# Substitutions in a minibinder against an avian BTB domain-containing protein

The target is a BTB domain-containing protein from birds (Aves).

Target sequence: MASPEDDLIGIPFPEHSSELLSCLNEQRQLGLLCDVTIKTQGLEYRTHRAVLAASSRYFKKLFAGPGPGQEVCELDFVGPEALGALLEFAYTATLTISSANMGEVLRAARLLEIPLLLEGPRLTCTKLHPCGTPSASPAGAGSPECCWTELGYLMATA

Starting binder: NEKYIKKFEKFFEKFFKRFKKKKKNLSKEEKQKFMSKFFRLFIKAYAYIEEDEGFSEKEMKKLEKIFFKTLKKMNKLINQ

In silico complex, binder last:
Amino acid sequence: MASPEDDLIGIPFPEHSSELLSCLNEQRQLGLLCDVTIKTQGLEYRTHRAVLAASSRYFKKLFAGPGPGQEVCELDFVGPEALGALLEFAYTATLTISSANMGEVLRAARLLEIPLLLEGPRLTCTKLHPCGTPSASPAGAGSPECCWTELGYLMATA
Amino acid sequence: NEKYIKKFEKFFEKFFKRFKKKKKNLSKEEKQKFMSKFFRLFIKAYAYIEEDEGFSEKEMKKLEKIFFKTLKKMNKLINQ
């Protein structure tokens, strides 16, 4: 049976998400409504559990436990430069890196399981191998040369 | 392993030349989306290479520098 509500119209406001994130970043910078402290190598970062859990599967799992949980989380596996860059990314959608910190940031992004940095086209090493003719052994998947070659091909078509 | 690194360096140089030529007329936002896609593809390949443990720490650092150089050139072009 149809009802009058079947005529509902959704009006999109596409700028809403970026504006909300900017406001949340301002709150973080002012220390407002922060409910967790992340410690690494003696440095402390006040932040929001909801933002961390939304941006990182590691924090999603960490904060999903029963009860209020701890207000302080110590991370032994992420250094302050990488954590700072990833926190900035979570609140600004901009990842700021240098040649000196890129490897640390890449490893931290993987360990914290940050989907927006990690999810994308699946890499295969089976087709259009630029270091030679198409291999009679597509099982060359797993070779570093194959993966870098496939990455180059995919990037050229993206 | 040095042969692989040189091949990747040549690929990144060729990739940047195509980016400069093919994406010249895109908006800044469209170029930024392409740059982020390039970064996500690299992070996956980097993880695969690192897990294989066929590259030394020094060789991995060299790959990072080559990739960063490409990103830096893309960023400069986007902000012109």
């Amino acid at each position: 049976m149809a009802s009058p509500e079947d005529d509902l119209i959704g009006i999109p406001f596409p700028e809403h998400s970026s504006e909300l994130l900017s406001c949340l970043n301002e709150q973080r910078q002012l220390g407002l409504l922060c409910d967790v402290t992340i410690k690494t190598q003696g440095l402390e970062y006040r932040t929001h559990r909801a933002v961390l859990a939304a941006s990182s599967r590691y924090f999603k799992k960490l904060f999903a436990g029963p009860g209020p949980g701890q207000e302080v989380c110590e991370l032994d596996f992420v250094g302050p430069e990488a954590l700072g860059a990833l926190l900035e990314f979570a609140y600004t959608a901009t990842l700021t890196i240098s040649s000196a910190n890129m490897g640390e940031v890449l490893r931290a992004a993987r360990l914290l399981e940050i989907p927006l940095l990690l999810e994308g086209p699946r890499l295969t090493c089976t087709k259009l191998h630029p270091c030679g003719t198409p291999s009679a052994s597509p099982a060359g998947a797993g070779s570093p040369e194959c993966c870098w070659t496939e990455l180059g091909y995919l990037m050229a078509t993206a | 392993n040095e042969k692989y690194i040189k091949k990747f360096e040549k690929f990144f140089e060729k990739f940047f030349k195509r980016f400069k030529k093919k994406k010249k007329n895109l908006s800044k936002e469209e170029k930024q989306k392409f740059m982020s896609k390039f970064f996500r593809l690299f992070i996956k390949a980097y993880a695969y290479i690192e897990e294989d443990e066929g590259f030394s720490e020094k060789e991995m650092k060299k790959l990072e520098k080559i990739f960063f150089k490409t990103l830096k050139k893309m960023n400069k072009l986007i902000n012109q």

All structures and binding effects described here come from computation, not from measurement.

## 1. R18M

R18M leaves predicted binding about the same, so the starting design remains the baseline. In the binder's first helix, Arg18 only grazes target Ala156, whereas methionine rests against target Met155. The new nonpolar contact brings no evident advantage.

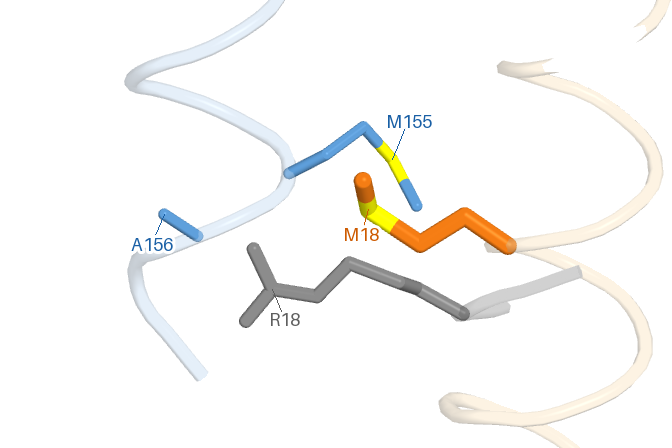
R18M beside target Met155 and Ala156, with the old side chain gray, the new one orange and target residues blue. Here and below, any dashes link polar atoms that lie close in one sampled model; the description keeps to bonds found in a majority of the models.

## 2. K7E, F34V, A47G

The mutant combining K7E, F34V and A47G is predicted to bind more tightly and becomes the baseline. Binder residue 7 trades a salt bridge with target Glu145 for an encounter between like charges. In helix 2, residue 34 moves from target Ala158 to Met155, and Gly47 scarcely reaches target Arg110, which binder Ile43 now contacts. Rearranged packing may outweigh the repulsion, but no substitution can be credited individually.

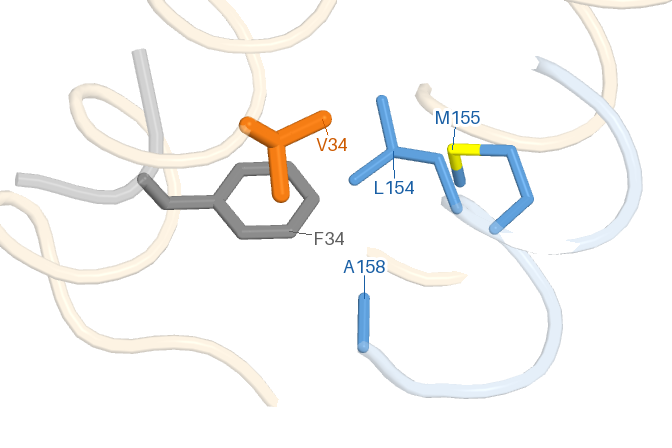
F34V with target Leu154, Met155 and Ala158.

## 3. L41I

L41I makes little difference to the modelled interface and is not kept. Like leucine, isoleucine lies against target Pro121 and Leu151, although it exchanges Glu150 for Leu154. This patch appears to accept either aliphatic shape.

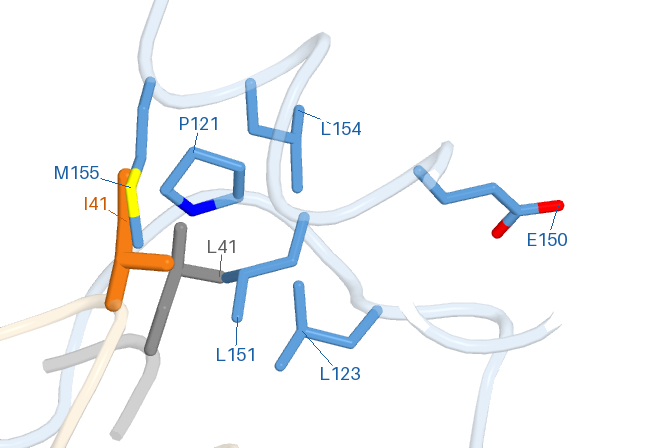
L41I among target Pro121, Glu150, Leu151 and Leu154.

## 4. E64A

E64A gives a large predicted loss. Glu64, in binder helix 3, lies over target Met102 and Gly103 and forms a salt bridge with Arg107. Alanine has no charge and hardly reaches this surface, so both lost pairing and lost packing probably contribute.

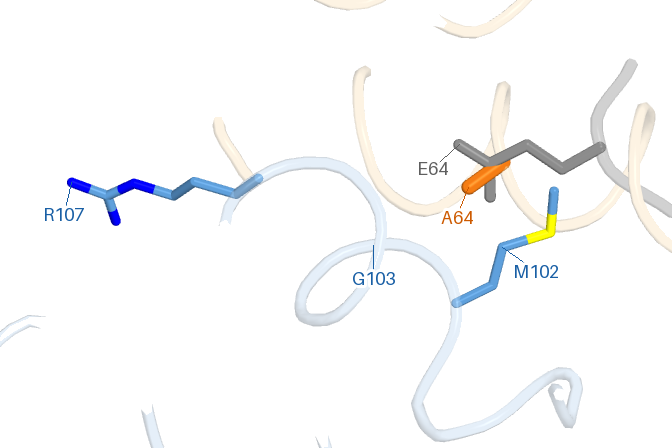
E64A opposite target Met102, Gly103 and Arg107.

## 5. F19L, F38L, E64A

Together, F19L, F38L and E64A leave expected binding roughly unchanged, and the baseline stands. The smaller leucines give up contacts with target Met155 and Leu151, respectively, and the bridge from residue 64 to target Arg107 again disappears. New contacts elsewhere, including binder Phe11 with target Met155 and binder Phe39 with target Ile97, may compensate. The cost of E64A evidently depends on context.

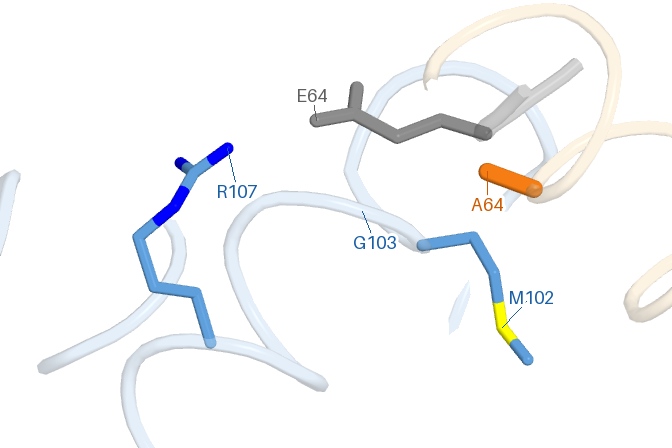
E64A in the triple mutant, with target Met102, Gly103 and Arg107.

## 6. R18Y, Y46E, F67Y

With R18Y, Y46E and F67Y, the modelled interface deteriorates. Each new side chain finds a plausible target partner: Tyr18 hydrogen-bonds to the Met155 backbone, Glu46 replaces a hydrogen bond to Arg107 with a salt bridge, and Tyr67 reaches Leu106 as well as Met102. However, the binder shifts, and its Phe8, Phe15 and Tyr48 lose packing, which may outweigh those additions.

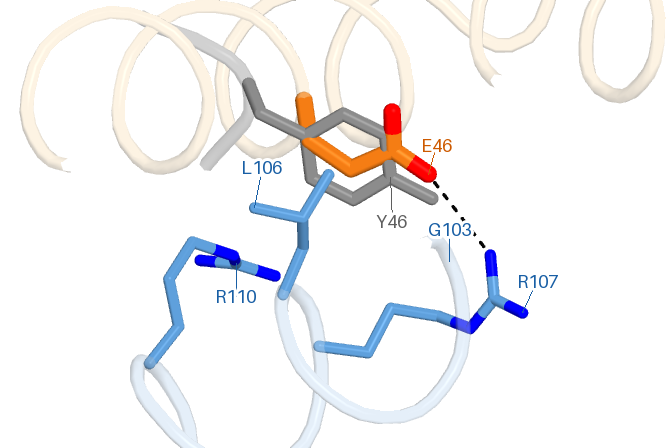
Y46E near target Gly103, Leu106, Arg107 and Arg110.

## 7. Y46E

Y46E alone is also expected to hurt. Binder Tyr46 covers target Leu106 and hydrogen-bonds to Arg107; glutamate gives up both for a salt bridge with target Arg110. Charge pairing seems a poor substitute for a ring that offers both a packing surface and a polar group.

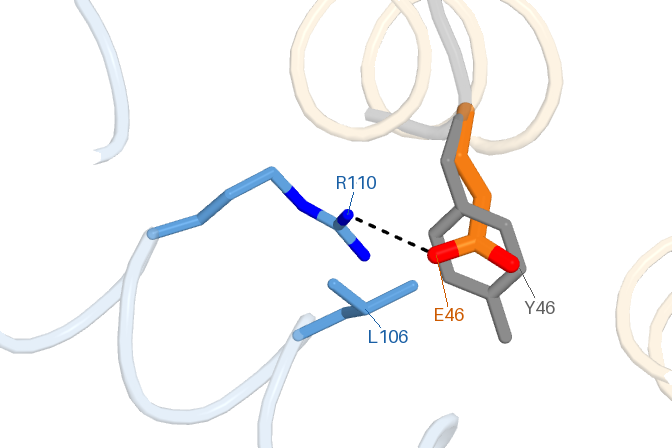
Y46E with target Leu106 and Arg110, the old binder superimposed on the new pose.

## 8. E64W

The E64W mutant is predicted to bind far more weakly. The binder cannot be placed reliably, so its new contacts are unknown. Tryptophan cannot reproduce the salt bridge to target Arg107, and its bulk may fit poorly where glutamate meets Met102 and Gly103.

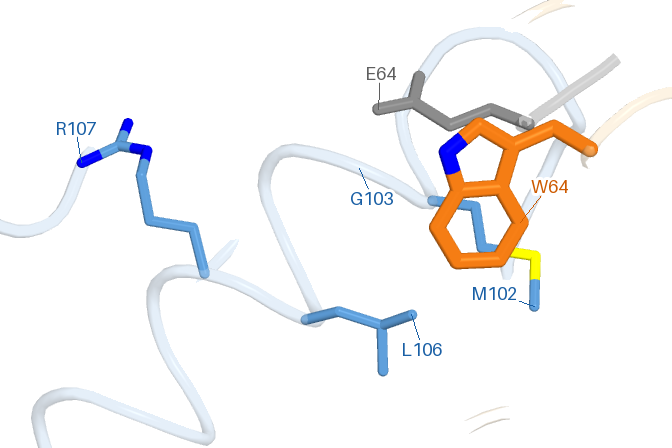
E64W with target Met102, Gly103, Leu106 and Arg107.

## 9. F12W, L41Y, F68M

F12W, L41Y and F68M together produce a predicted loss. Binder Trp12 gains a contact with target Leu151, while Tyr41 keeps Leu151 but leaves target Pro121 and Glu150 for Leu123, Leu154 and Met155. Binder Met68 retains most of the phenylalanine's partners but misses target Ser99. The pose shifts, perhaps to accommodate the larger rings, though the individual effects cannot be separated.

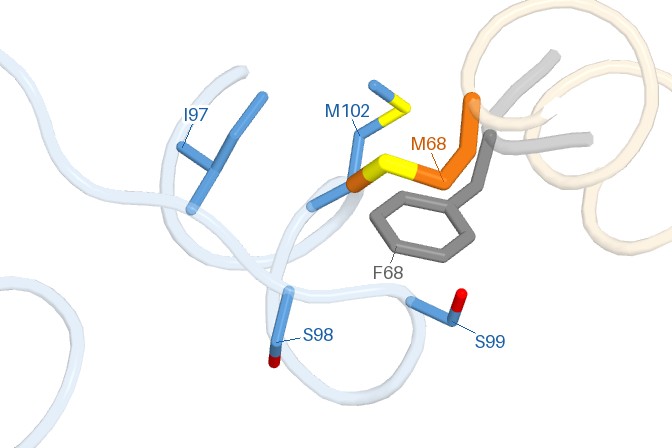
F68M against target Ile97, Ser98, Ser99 and Met102.

## 10. F8L, K22Q, I43L

Weaker binding is predicted for F8L, K22Q and I43L. Binder residue 8 moves from target Pro144 to Trp148, and Gln22 touches target Ala158 but lacks lysine's hydrogen bond to the Met155 backbone. Binder Leu43 keeps target Leu106, Arg110 and Leu118 and adds Leu117. The missing hydrogen bond or the altered branching could matter, but the contacts identify no clear cause.

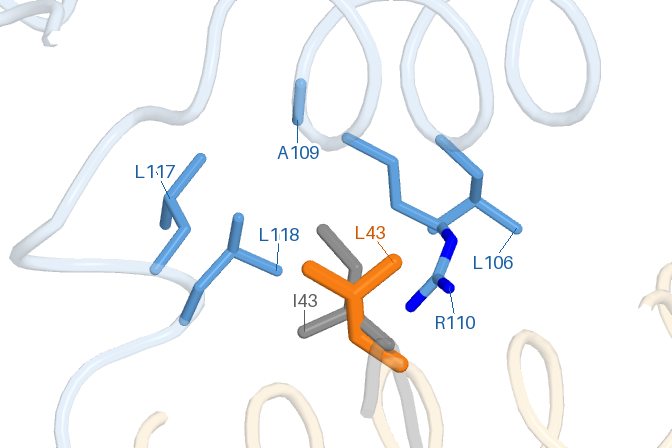
I43L among target Leu106, Arg110, Leu117 and Leu118.

## 11. F11H, R18M, N75Y

F11H, R18M and N75Y are predicted to be about neutral together and are not carried forward. The smaller, more polar ring of binder His11 keeps target Trp148 but loses Leu151, which binder Phe12 picks up, possibly in compensation. Met18 again meets target Met155, and binder residue 75 makes no lasting contact in either form.

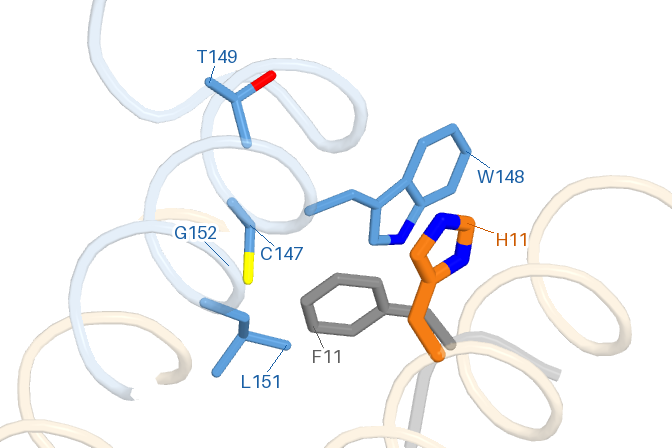
F11H near target Trp148, Leu151 and Gly152.

## 12. Y46H

Y46H improves the modelled interface, and this mutant becomes the baseline. Histidine preserves the contact with target Leu106, lies against Arg107, and hydrogen-bonds to Arg110 in place of Arg107. The backbone of binder Ile43 also gains a hydrogen bond to target Arg110. A compact polar ring appears to suit this junction of leucine and arginines.

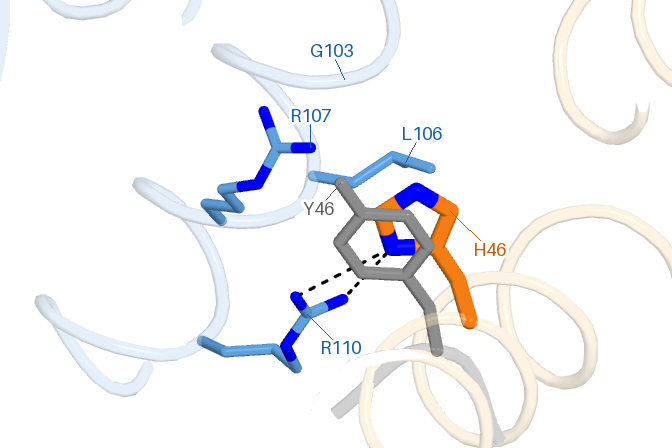
Y46H beside target Gly103, Leu106, Arg107 and Arg110.

## 13. F8A, L41I, T70V

Predicted binding hardly moves with F8A, L41I and T70V, so the baseline is retained. Binder Ala8 touches target Trp148 in place of Pro144, Ile41 exchanges target Leu123 for Cys147 and Leu154, and residue 70 stays off the interface. Binder Lys44 loses hydrogen bonds to the target backbone while Arg40 gains such bonding, changes that may offset each other.

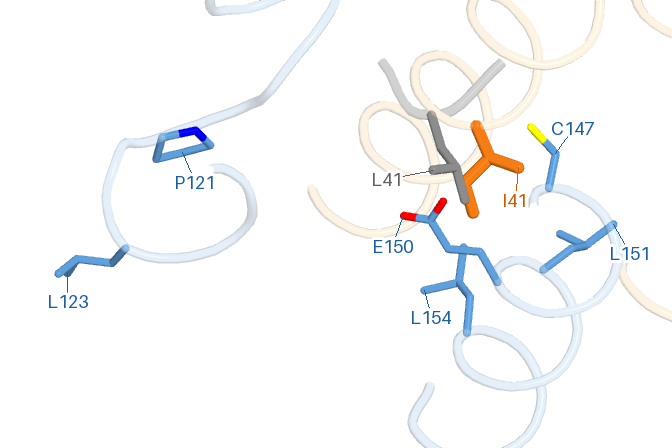
L41I with target Leu123, Cys147, Glu150, Leu151 and Leu154.

## 14. F11K, K37Q, L41I

F11K, K37Q and L41I yield a predicted gain, and all three enter the baseline. Binder Lys11 stays on target Trp148, a ring that can suit both its aliphatic stem and its charge, while binder Phe12 takes over the contact with target Leu151. Gln37 touches target Leu154 as lysine does, and Ile41 again adds target Cys147 and Leu154. Since L41I alone is neutral on an earlier baseline, the gain probably involves the other substitutions or the combination.

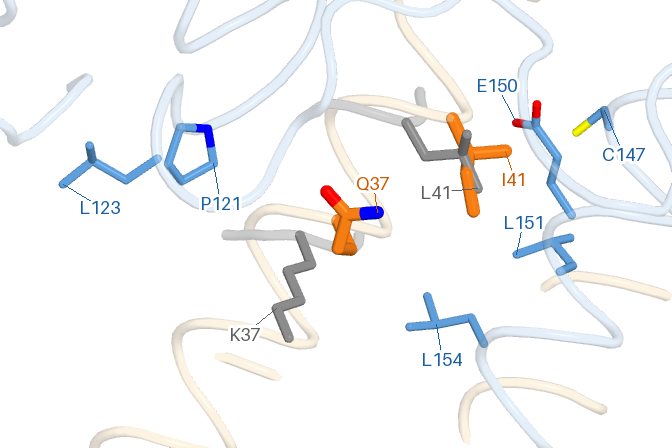
L41I and K37Q with target Cys147, Glu150, Leu151 and Leu154.

## 15. H46E

H46E is expected to hurt severely. Glutamate replaces histidine's hydrogen bond to target Arg110 with a salt bridge but abandons Leu106. Binder Lys61 also loses its hydrogen bond to the backbone of target Ala100 and sits near the like-charged Arg107. As with Y46E, the result suggests that a ring serves this position better than a negative charge.

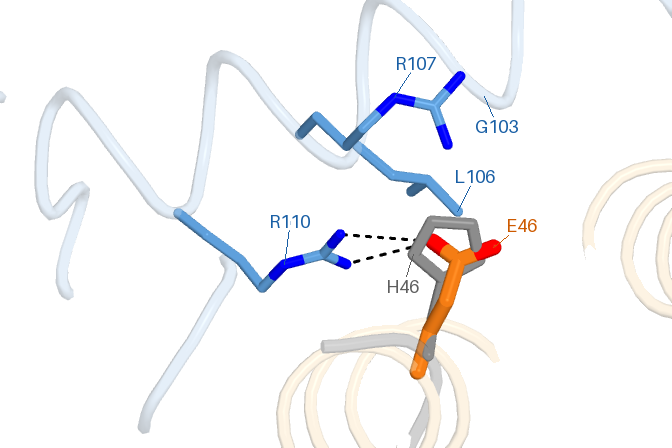
H46E near target Gly103, Leu106, Arg107 and Arg110.

## 16. F12M, I43M, E64H

With F12M, I43M and E64H, the modelled interface deteriorates sharply. Binder Met12 only brushes target Leu151. Met43 keeps target Leu106 but loses Leu118 and Arg110, including the backbone hydrogen bond, and His64 keeps target Met102 without the bridge to Arg107. Losing Glu64 is a plausible contributor, although poorer packing by the flexible methionines may share the blame.

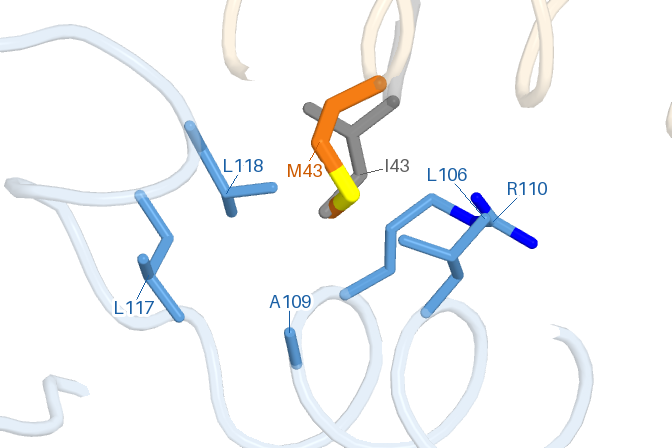
I43M among target Leu106, Arg110, Leu117 and Leu118.

## The resulting design

The best design overall is mutant 14, which carries K7E, F11K, F34V, K37Q, L41I, Y46H and A47G. Its interface is modelled with confidence, and it is predicted to bind far more tightly than the starting binder.

Final binder: NEKYIKEFEKKFEKFFKRFKKKKKNLSKEEKQKVMSQFFRIFIKAHGYIEEDEGFSEKEMKKLEKIFFKTLKKMNKLINQ

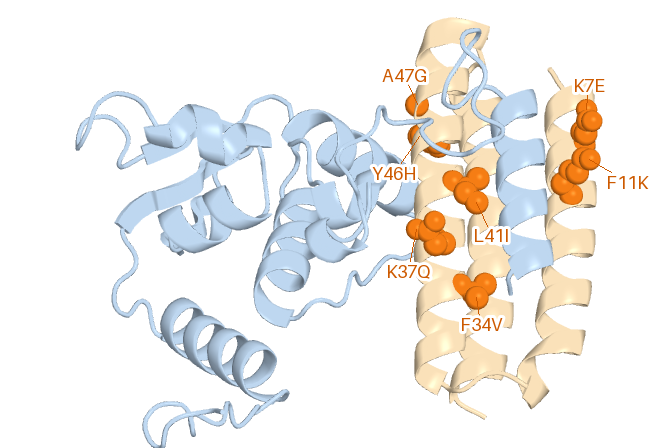
The final complex, with the target pale blue, the binder pale orange and side chains that differ from the start as orange spheres.

## What the target wants from a binder

The predictions favor a broad nonpolar face. Binder Phe39, Phe42 and Ile43 cover the leucine-rich patch around target Leu106, while binder Phe67 and Phe68 meet target Met102. Binder Phe12, Phe15, Phe38 and Ile41 gather around target Leu151, with either leucine or isoleucine acceptable at position 41. Positions 8, 11 and 18 appear more tolerant, and lysine can serve at 11.

Around target Arg107 and Arg110, the placement of charge matters. The favored arrangement has salt-bridging glutamates at binder positions 50 and 64, though only the latter is probed by substitution. Position 46 prefers a polar ring, histidine above tyrosine, that covers target Leu106 while hydrogen-bonding to an arginine.

The predictions disfavor glutamate at 46 despite its salt bridges, and replacement of Glu64 is tolerated only in one combination. Leucine or methionine at 43 and larger rings at 12 and 41 also warrant caution, although that evidence comes solely from combined substitutions.